# Edits to a minibinder against a bacterial acetyltransferase

The target was a bacterial acetyltransferase, or possibly one domain of it.

Target sequence: MTFLHLRPGRGAVDQPDLVRIWRRAVDATHDFLAPADRDEIQAKLATDYLPAVTLTVAERAGAPVGFSGVAGDGLEMLFVDPDSRGSGVGTALLEQAITEQGVRRVEVNEQNPAATGFYLHRGFEIVGRSDTDADGRAYPLLRLRLRGSGPLA

Starting 63-residue minibinder: QELTEFEEIALILYNWYVDKVGYSEEEAEKLLEKFLKSEDFDDYYKPFFSTAEFLEIIKERRR

Predicted complex (target, then binder):
Amino acid sequence: MTFLHLRPGRGAVDQPDLVRIWRRAVDATHDFLAPADRDEIQAKLATDYLPAVTLTVAERAGAPVGFSGVAGDGLEMLFVDPDSRGSGVGTALLEQAITEQGVRRVEVNEQNPAATGFYLHRGFEIVGRSDTDADGRAYPLLRLRLRGSGPLA
Amino acid sequence: QELTEFEEIALILYNWYVDKVGYSEEEAEKLLEKFLKSEDFDDYYKPFFSTAEFLEIIKERRR
Repeated sequence: MTFLHLRPGRGAVDQPDLVRIWRRAVDATHDFLAPADRDEIQAKLATDYLPAVTLTVAERAGAPVGFSGVAGDGLEMLFVDPDSRGSGVGTALLEQAITEQGVRRVEVNEQNPAATGFYLHRGFEIVGRSDTDADGRAYPLLRLRLRGSGPLA
Repeated sequence: QELTEFEEIALILYNWYVDKVGYSEEEAEKLLEKFLKSEDFDDYYKPFFSTAEFLEIIKERRR
């Protein structure tokens, strides 16, 4: 019997597994992202990006298979190991982030329609677009917000 | 005839690419194909069509 367990991130103890999950997921779903940009983002993941969020780790049979990162009401990261895709890991992480961490918004790459579709299916809607990512790279982002999540303040 | 939720999402994505951003139809079709072939969304029914048949349905329904 295989069961999914969500737990808080453990900082540096988890970093090797989370970096590996991130890279495997990105290589599977972000073919538009230049290899050099993937390498640069990966180099900053442990030092800059993972420490900036509240991490939740999904485990199956004692092994990390996915994770989320939340800052404020924003879902900053959601990655699932490709071998666990389609098995409910992403849904479980997203629903926990919404219900327990107050997530109401997410940004996704416009060139990643599978991820956009995932959020649209789960109650988000497109409310904006940016021509570049947060670091100014030419990777457009869609801004998504959970439907009915209150006024823009 | 009513669209399934999967088809509605596909239409939203296609219209976004073509109408909102200005991708060519060929570019938008390539992106939509990535959505159609994704395994991340097994929790809703995908239509049993070829990719080409599905794209024709979406093009007929878009506005």

The site centred on a target helix running from Pro113 to Arg122. Around it lay the Glu110 loop, strands bearing Ile126, Arg129 and Leu142, a glycine-rich loop following Arg85, and a loop carrying target Asp31. All residues numbered above 63 belong to the target.

Binding was never measured; the structures and outcomes described here were all computed predictions. Each mutant was made from, and compared with, the best design so far, called the template.

## Glu5 to Asn, Leu31 to Tyr, Ser38 to Trp, Phe41 to Trp

With these edits, predicted binding suffered greatly. Positions 5, 31 and 38 kept their partners, although Asn5 retained only the hydrogen bond to His121. In the binder's loop, Phe41 had covered Ala114, Ala115, Gly117 and Phe118, whereas Trp41 reached only Phe118, suggesting a poorer fit in this combination.

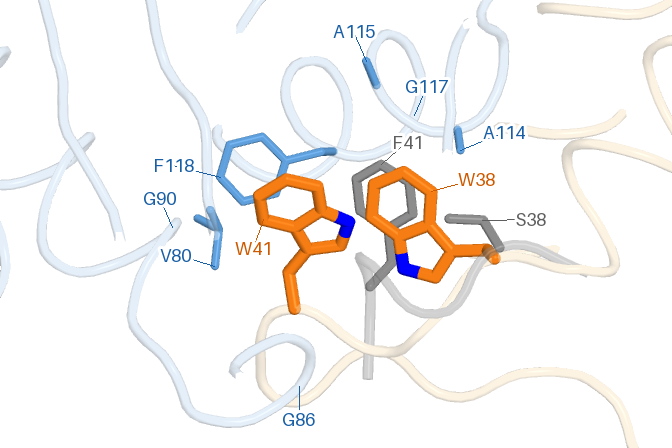
Phe41 to Trp and Ser38 to Trp near target Ala114 and Phe118, with the old binder laid onto the new pose, old side chains gray, new ones orange and target residues blue. Throughout, dashed lines are the polar contacts of just the one model drawn; the text counts only contacts that most of the models share.

## Leu31 to Tyr, Phe41 to Trp, Asp43 to Asn

Predicted binding by this variant trailed that of the template. Trp41 left the target helix and only grazed Gly86, while neutral Asn43 gave up the salt bridge to Arg122. A new bridge from binder Glu39 to Arg85 apparently did not compensate.

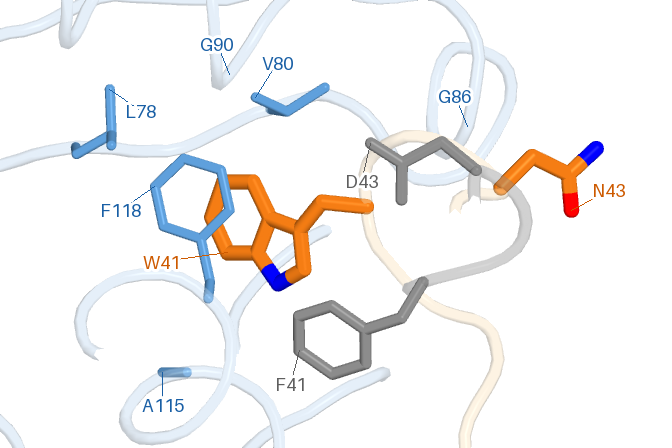
Phe41 to Trp and Asp43 to Asn near target Gly86 and Phe118, with the old binder superposed.

## Phe6 to Lys, Ala10 to Ile, Phe35 to Ala

When modeled, these edits appeared to impair binding severely, and the binder could not be placed reliably. Phe35, in binder helix 2, had rested on Pro113 and Gly117, while positions 6 and 10 in helix 1 had no lasting target contact. Either losing the ring or disturbing the binder's fold could have been responsible.

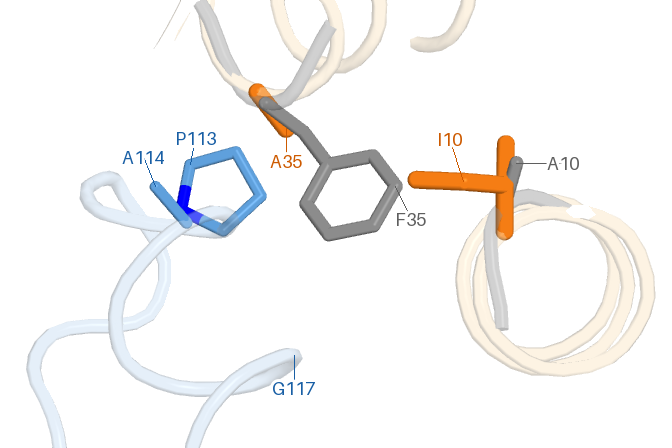
Phe35 to Ala and Ala10 to Ile, with target Pro113, Ala114 and Gly117.

## Ala10 to Ile, Ile12 to Phe, Trp16 to Arg

For these helix 1 edits, computed binding suffered. Phe12 lay against Leu120, which isoleucine had only brushed. Trp16 had hydrogen-bonded to Glu110 and spread over Ile126, Arg129 and Leu142, but Arg16 kept only Ile126. Ile10 stayed off the target, though its bulk may have strained the binder.

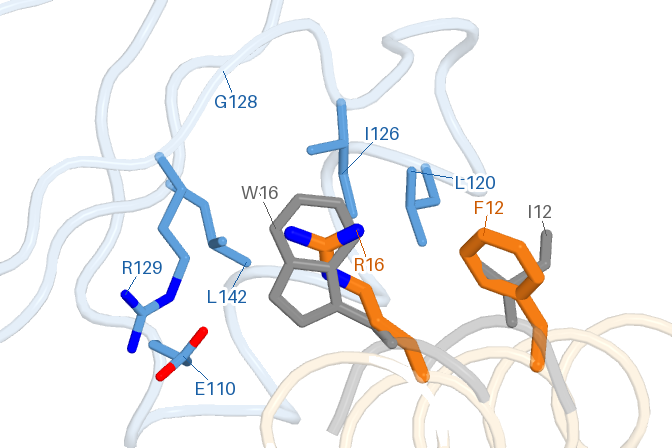
Trp16 to Arg and Ile12 to Phe near target Glu110, Leu120 and Ile126.

## Phe35 to Arg, Ser38 to Leu, Tyr44 to Gln

Predicted binding by this mutant fell far behind that of the template. Arg35 left Gly117 and formed a salt bridge with target Asp31, while Leu38 lost Ala114 and Gln44 lost His121. The new charge pair was probably a poor exchange for packing along the target helix.

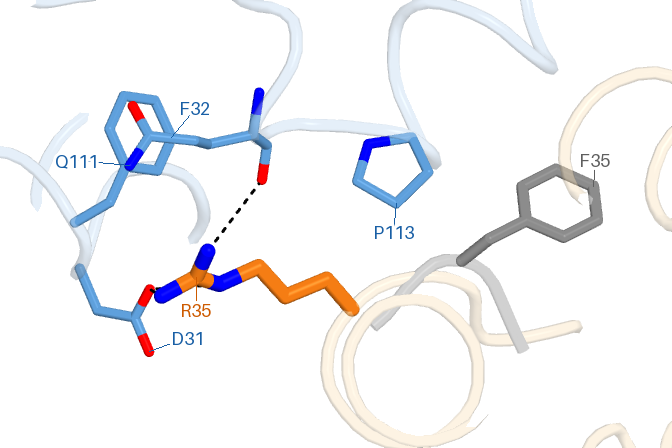
Phe35 to Arg near target Asp31, Phe32 and Pro113, with the old binder superposed.

## Trp16 to Leu, Phe35 to Ala

Modeled together, these edits appeared to weaken binding greatly, leaving no dependable bound arrangement. Aromatic rings were removed from over the target's strands and helix at once, plausibly leaving too little buried surface.

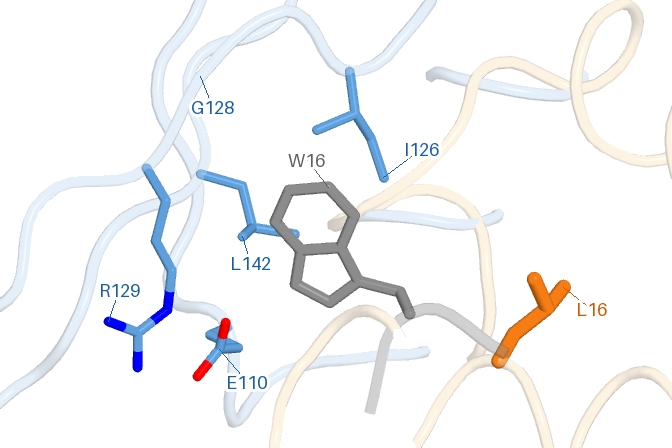
Trp16 to Leu, laid onto the template's pose, near target Glu110, Ile126 and Leu142.

## Phe41 to Met, Asp42 to Asn

With this pair of loop edits, predicted binding declined. Flexible Met41 only skimmed Gly117 and His121, apparently a poor substitute for a flat ring against the helix. Asn42 lost the aspartate's contact with Gly86.

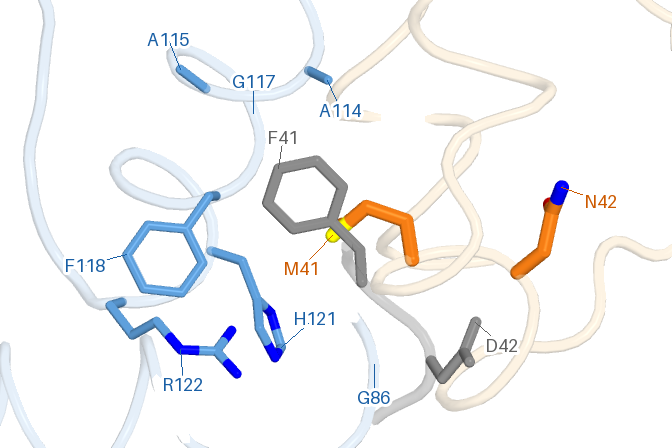
Phe41 to Met and Asp42 to Asn near target Gly86, Gly117 and His121.

## Glu5 to Lys, Ile12 to Val, Phe35 to Leu, Asp42 to Leu

Computed binding by this variant fell short of the template's. Lys5 lost the hydrogen bond to His121, the smaller Leu35 no longer reached Gly117, and Leu42 left Gly86. Val12 remained marginal at Leu120. Any of the losses could have contributed.

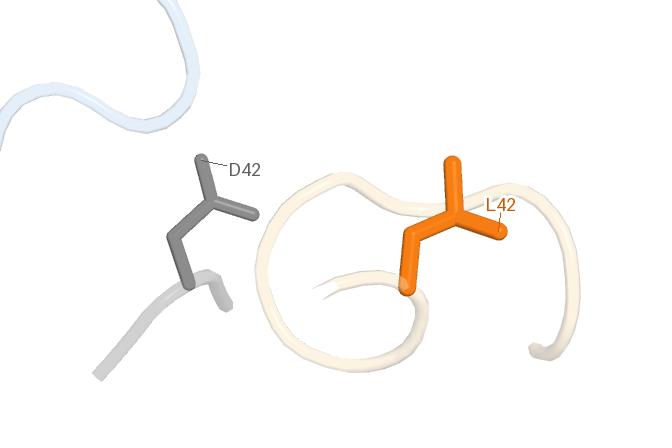
Asp42 to Leu, with the old binder superposed.

## Ile12 to Met, Phe35 to Tyr, Phe41 to Trp

In the model, this combination appeared to leave binding about unchanged, and the template was retained. Met12 engaged Leu120, Tyr35 preserved the ring's contacts with Pro113 and Gly117, and Trp41 settled on Gly117 and His121. Better packing at position 12 may have offset losses, including binder Tyr44's contact with His121.

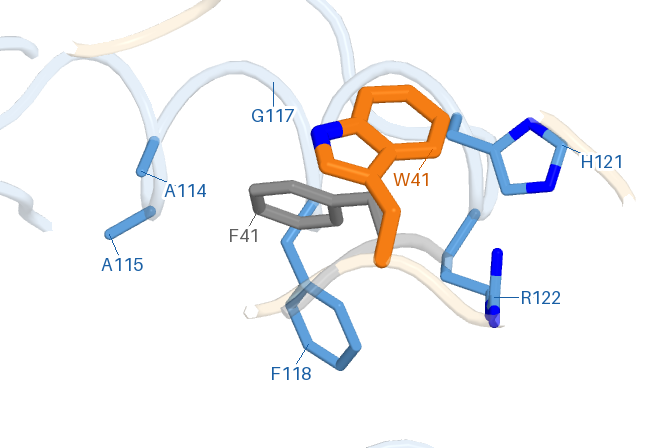
Phe41 to Trp near target Gly117, Phe118 and His121.

## Ile12 to Phe, Trp16 to Arg, Tyr44 to Gly, Arg63 to Lys

With these edits, predicted binding improved, and the mutant became the template. Phe12 spanned Leu120 and Ile126, and Arg16 formed a salt bridge with Glu110 despite the nearby positive charge of Arg129. Gly44 exchanged packing on His121 for a backbone hydrogen bond with Gly86, perhaps permitted by glycine's flexibility. Lys63 stayed off the interface. Phe12 and Arg16 had fared worse alongside Ile10, so the accompanying edits evidently mattered.

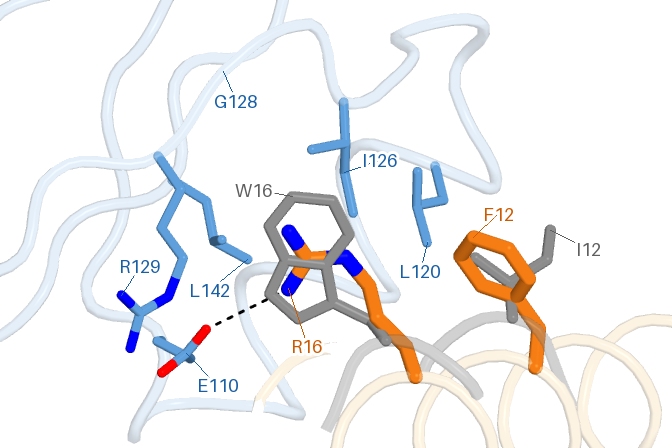
Trp16 to Arg and Ile12 to Phe near target Glu110, Leu120, Ile126 and Arg129.

## Tyr17 to Met, Phe35 to Trp, Asp40 to Thr, Asp43 to Tyr

Predicted binding by this variant lagged far behind the new template's. Met17, lacking a hydroxyl, lost the hydrogen bond to the Glu110 backbone, and Thr40 lost the aspartate's links to Arg85 and Gly86. Trp35 left Pro113, Tyr43 lay on His121, and the binder shifted, possibly because polar anchors on both flanks were gone.

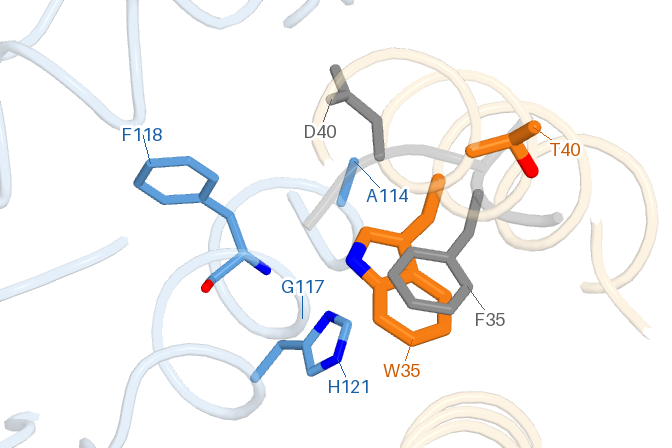
Phe35 to Trp and Asp40 to Thr near target Ala114 and Gly117, with the old binder superposed.

## Val18 to Leu, Lys20 to Val, Phe54 to Met

Modeling these edits in helices 1 and 3 suggested enhanced binding, and all were carried forward. None of these positions steadily touched the target before or after, so direct contacts did not explain the gain. Altered internal packing may have repositioned the binder's loop, where Asp43 now hydrogen-bonded to the Gly88 backbone.

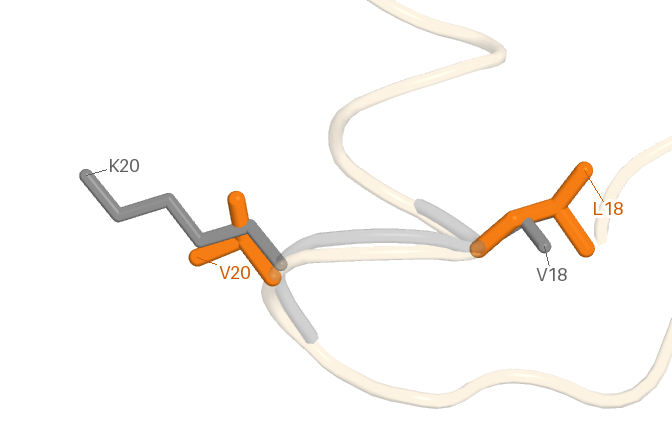
Val18 to Leu and Lys20 to Val in the binder.

## Gln1 to Met, Phe6 to Lys, Phe49 to Asp

For this set, computed binding suffered. All these positions lay off the interface, yet binder Asp40 lost Arg85 and Asp42 lost His121. Replacing phenylalanines with charged residues may have loosened the structure supporting that loop.

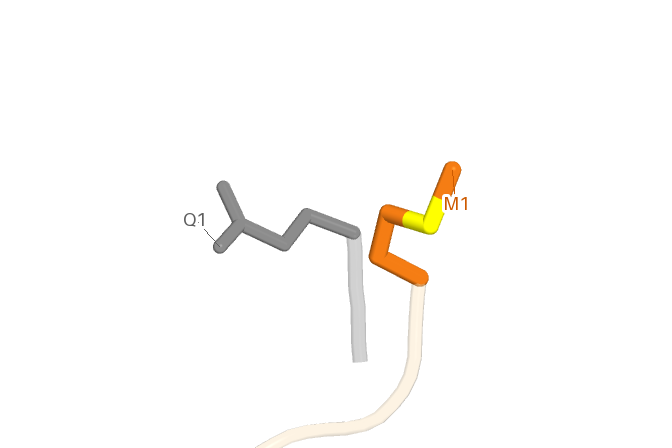
Gln1 to Met in the binder.

## Arg16 to Lys, Ser38 to Phe, Asp40 to Ser, Asp42 to Asn

Predicted binding by this mutant was far below the template's, with no reliable complex to inspect. Lys16 conserved the charge, but Phe38 may have crowded Ala114, where serine had fitted. The edits also neutralized loop residues that had touched Arg85 and His121.

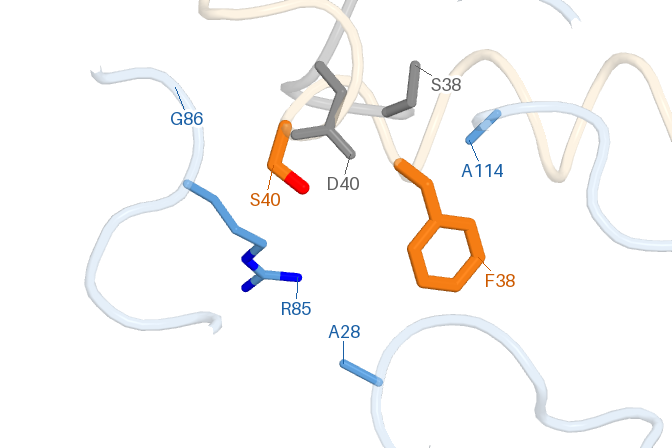
Asp40 to Ser and Ser38 to Phe, with target Arg85, Gly86 and Ala114.

## Ala10 to Ile, Phe49 to Asp

As modeled, this pair appeared to impair binding severely, and the binder's placement became uncertain. Neither original residue had held the target, which pointed to an effect on the fold. Every mutant containing either edit fared worse, although neither was tested alone.

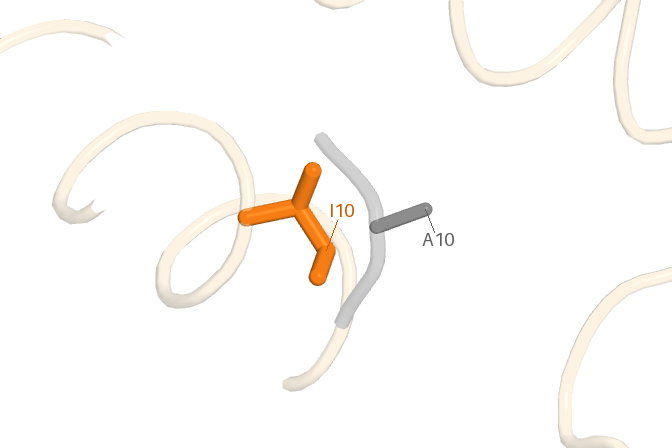
Ala10 to Ile in the binder.

## Arg16 to Phe, Asp40 to Glu

With these edits, predicted binding was essentially unaffected, and the template stood. Phe16 removed the like charge near Arg129 and covered Ile126 and Leu142, while the longer Glu40 turned contact with Arg85 into a salt bridge. Binder Asp42 lost His121 and Asp43 lost Gly88, perhaps cancelling those gains.

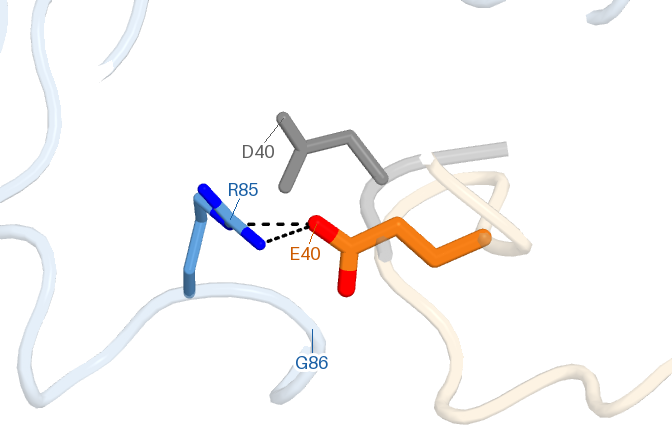
Asp40 to Glu near target Arg85 and Gly86.

## Phe35 to Ala, Asp40 to Met

Predicted binding by this variant surpassed that of the template, and both edits were kept. Ala35 still touched Pro113 but uncovered Gly117, while Met40 left the aspartate's place at Arg85 to lie across Ala114 and Gly117. Binder Leu13 gained Pro113, Thr116 and Leu120. Methionine plausibly filled the space vacated by the ring, which could explain the contrast with earlier Ala35 mutants that lacked it.

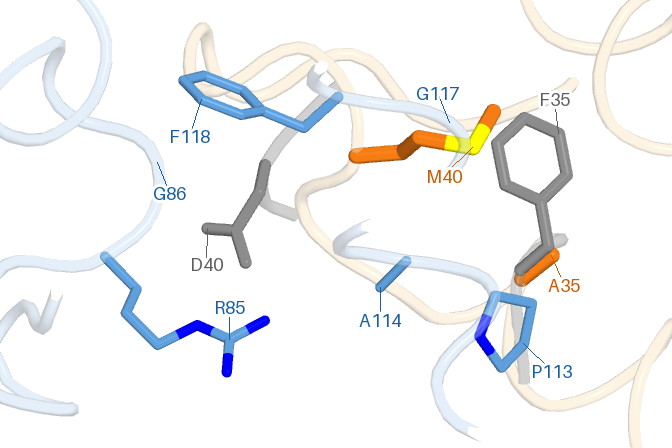
Asp40 to Met and Phe35 to Ala near target Arg85, Pro113, Ala114 and Gly117.

## The resulting design

This last mutant was the best overall, with a confidently modeled interface and far better predicted binding than the starting design.

Final sequence: QELTEFEEIALFLYNRYLDVVGYSEEEAEKLLEKALKSEMFDDGYKPFFSTAEMLEIIKERRK

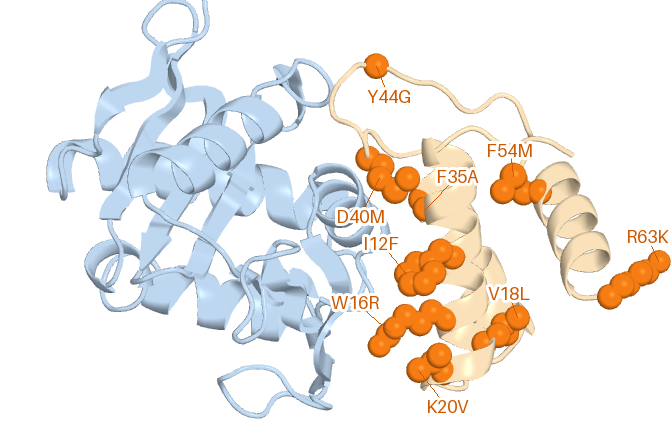
The final complex, with the target pale blue, the binder pale orange and side chains that differ from the start as orange spheres.

The predictions favored nonpolar cover along the target helix, supplied by binder Ile9, Phe12 and Leu13 around Leu120, Leu31 and Ala35 at Pro113, Met40 over Ala114 and Gly117, and Phe41 at His121. The surface at Gly117 seemed to suit either a ring at position 35 or alanine there paired with Met40.

At the margins, the favored design was polar. Binder Glu5 hydrogen-bonded to His121, Tyr17 and Tyr23 hydrogen-bonded to Glu110, and Lys34 paired with target Asp31. Position 16 accommodated either arginine reaching Glu110 or an aromatic ring over Ile126 and Leu142. Binder Asp42 bonded to the target backbone from Gly86 to Thr91, a natural role for a short carboxylate, with Gly44 holding Gly86 alongside it.

Because edits always came in groups, these assignments remained inferences. The predictions disfavored combinations that uncovered the target helix, put bulk at positions 10 or 38, replaced Tyr17 or Asp42, or introduced charge at Phe6 or Phe49.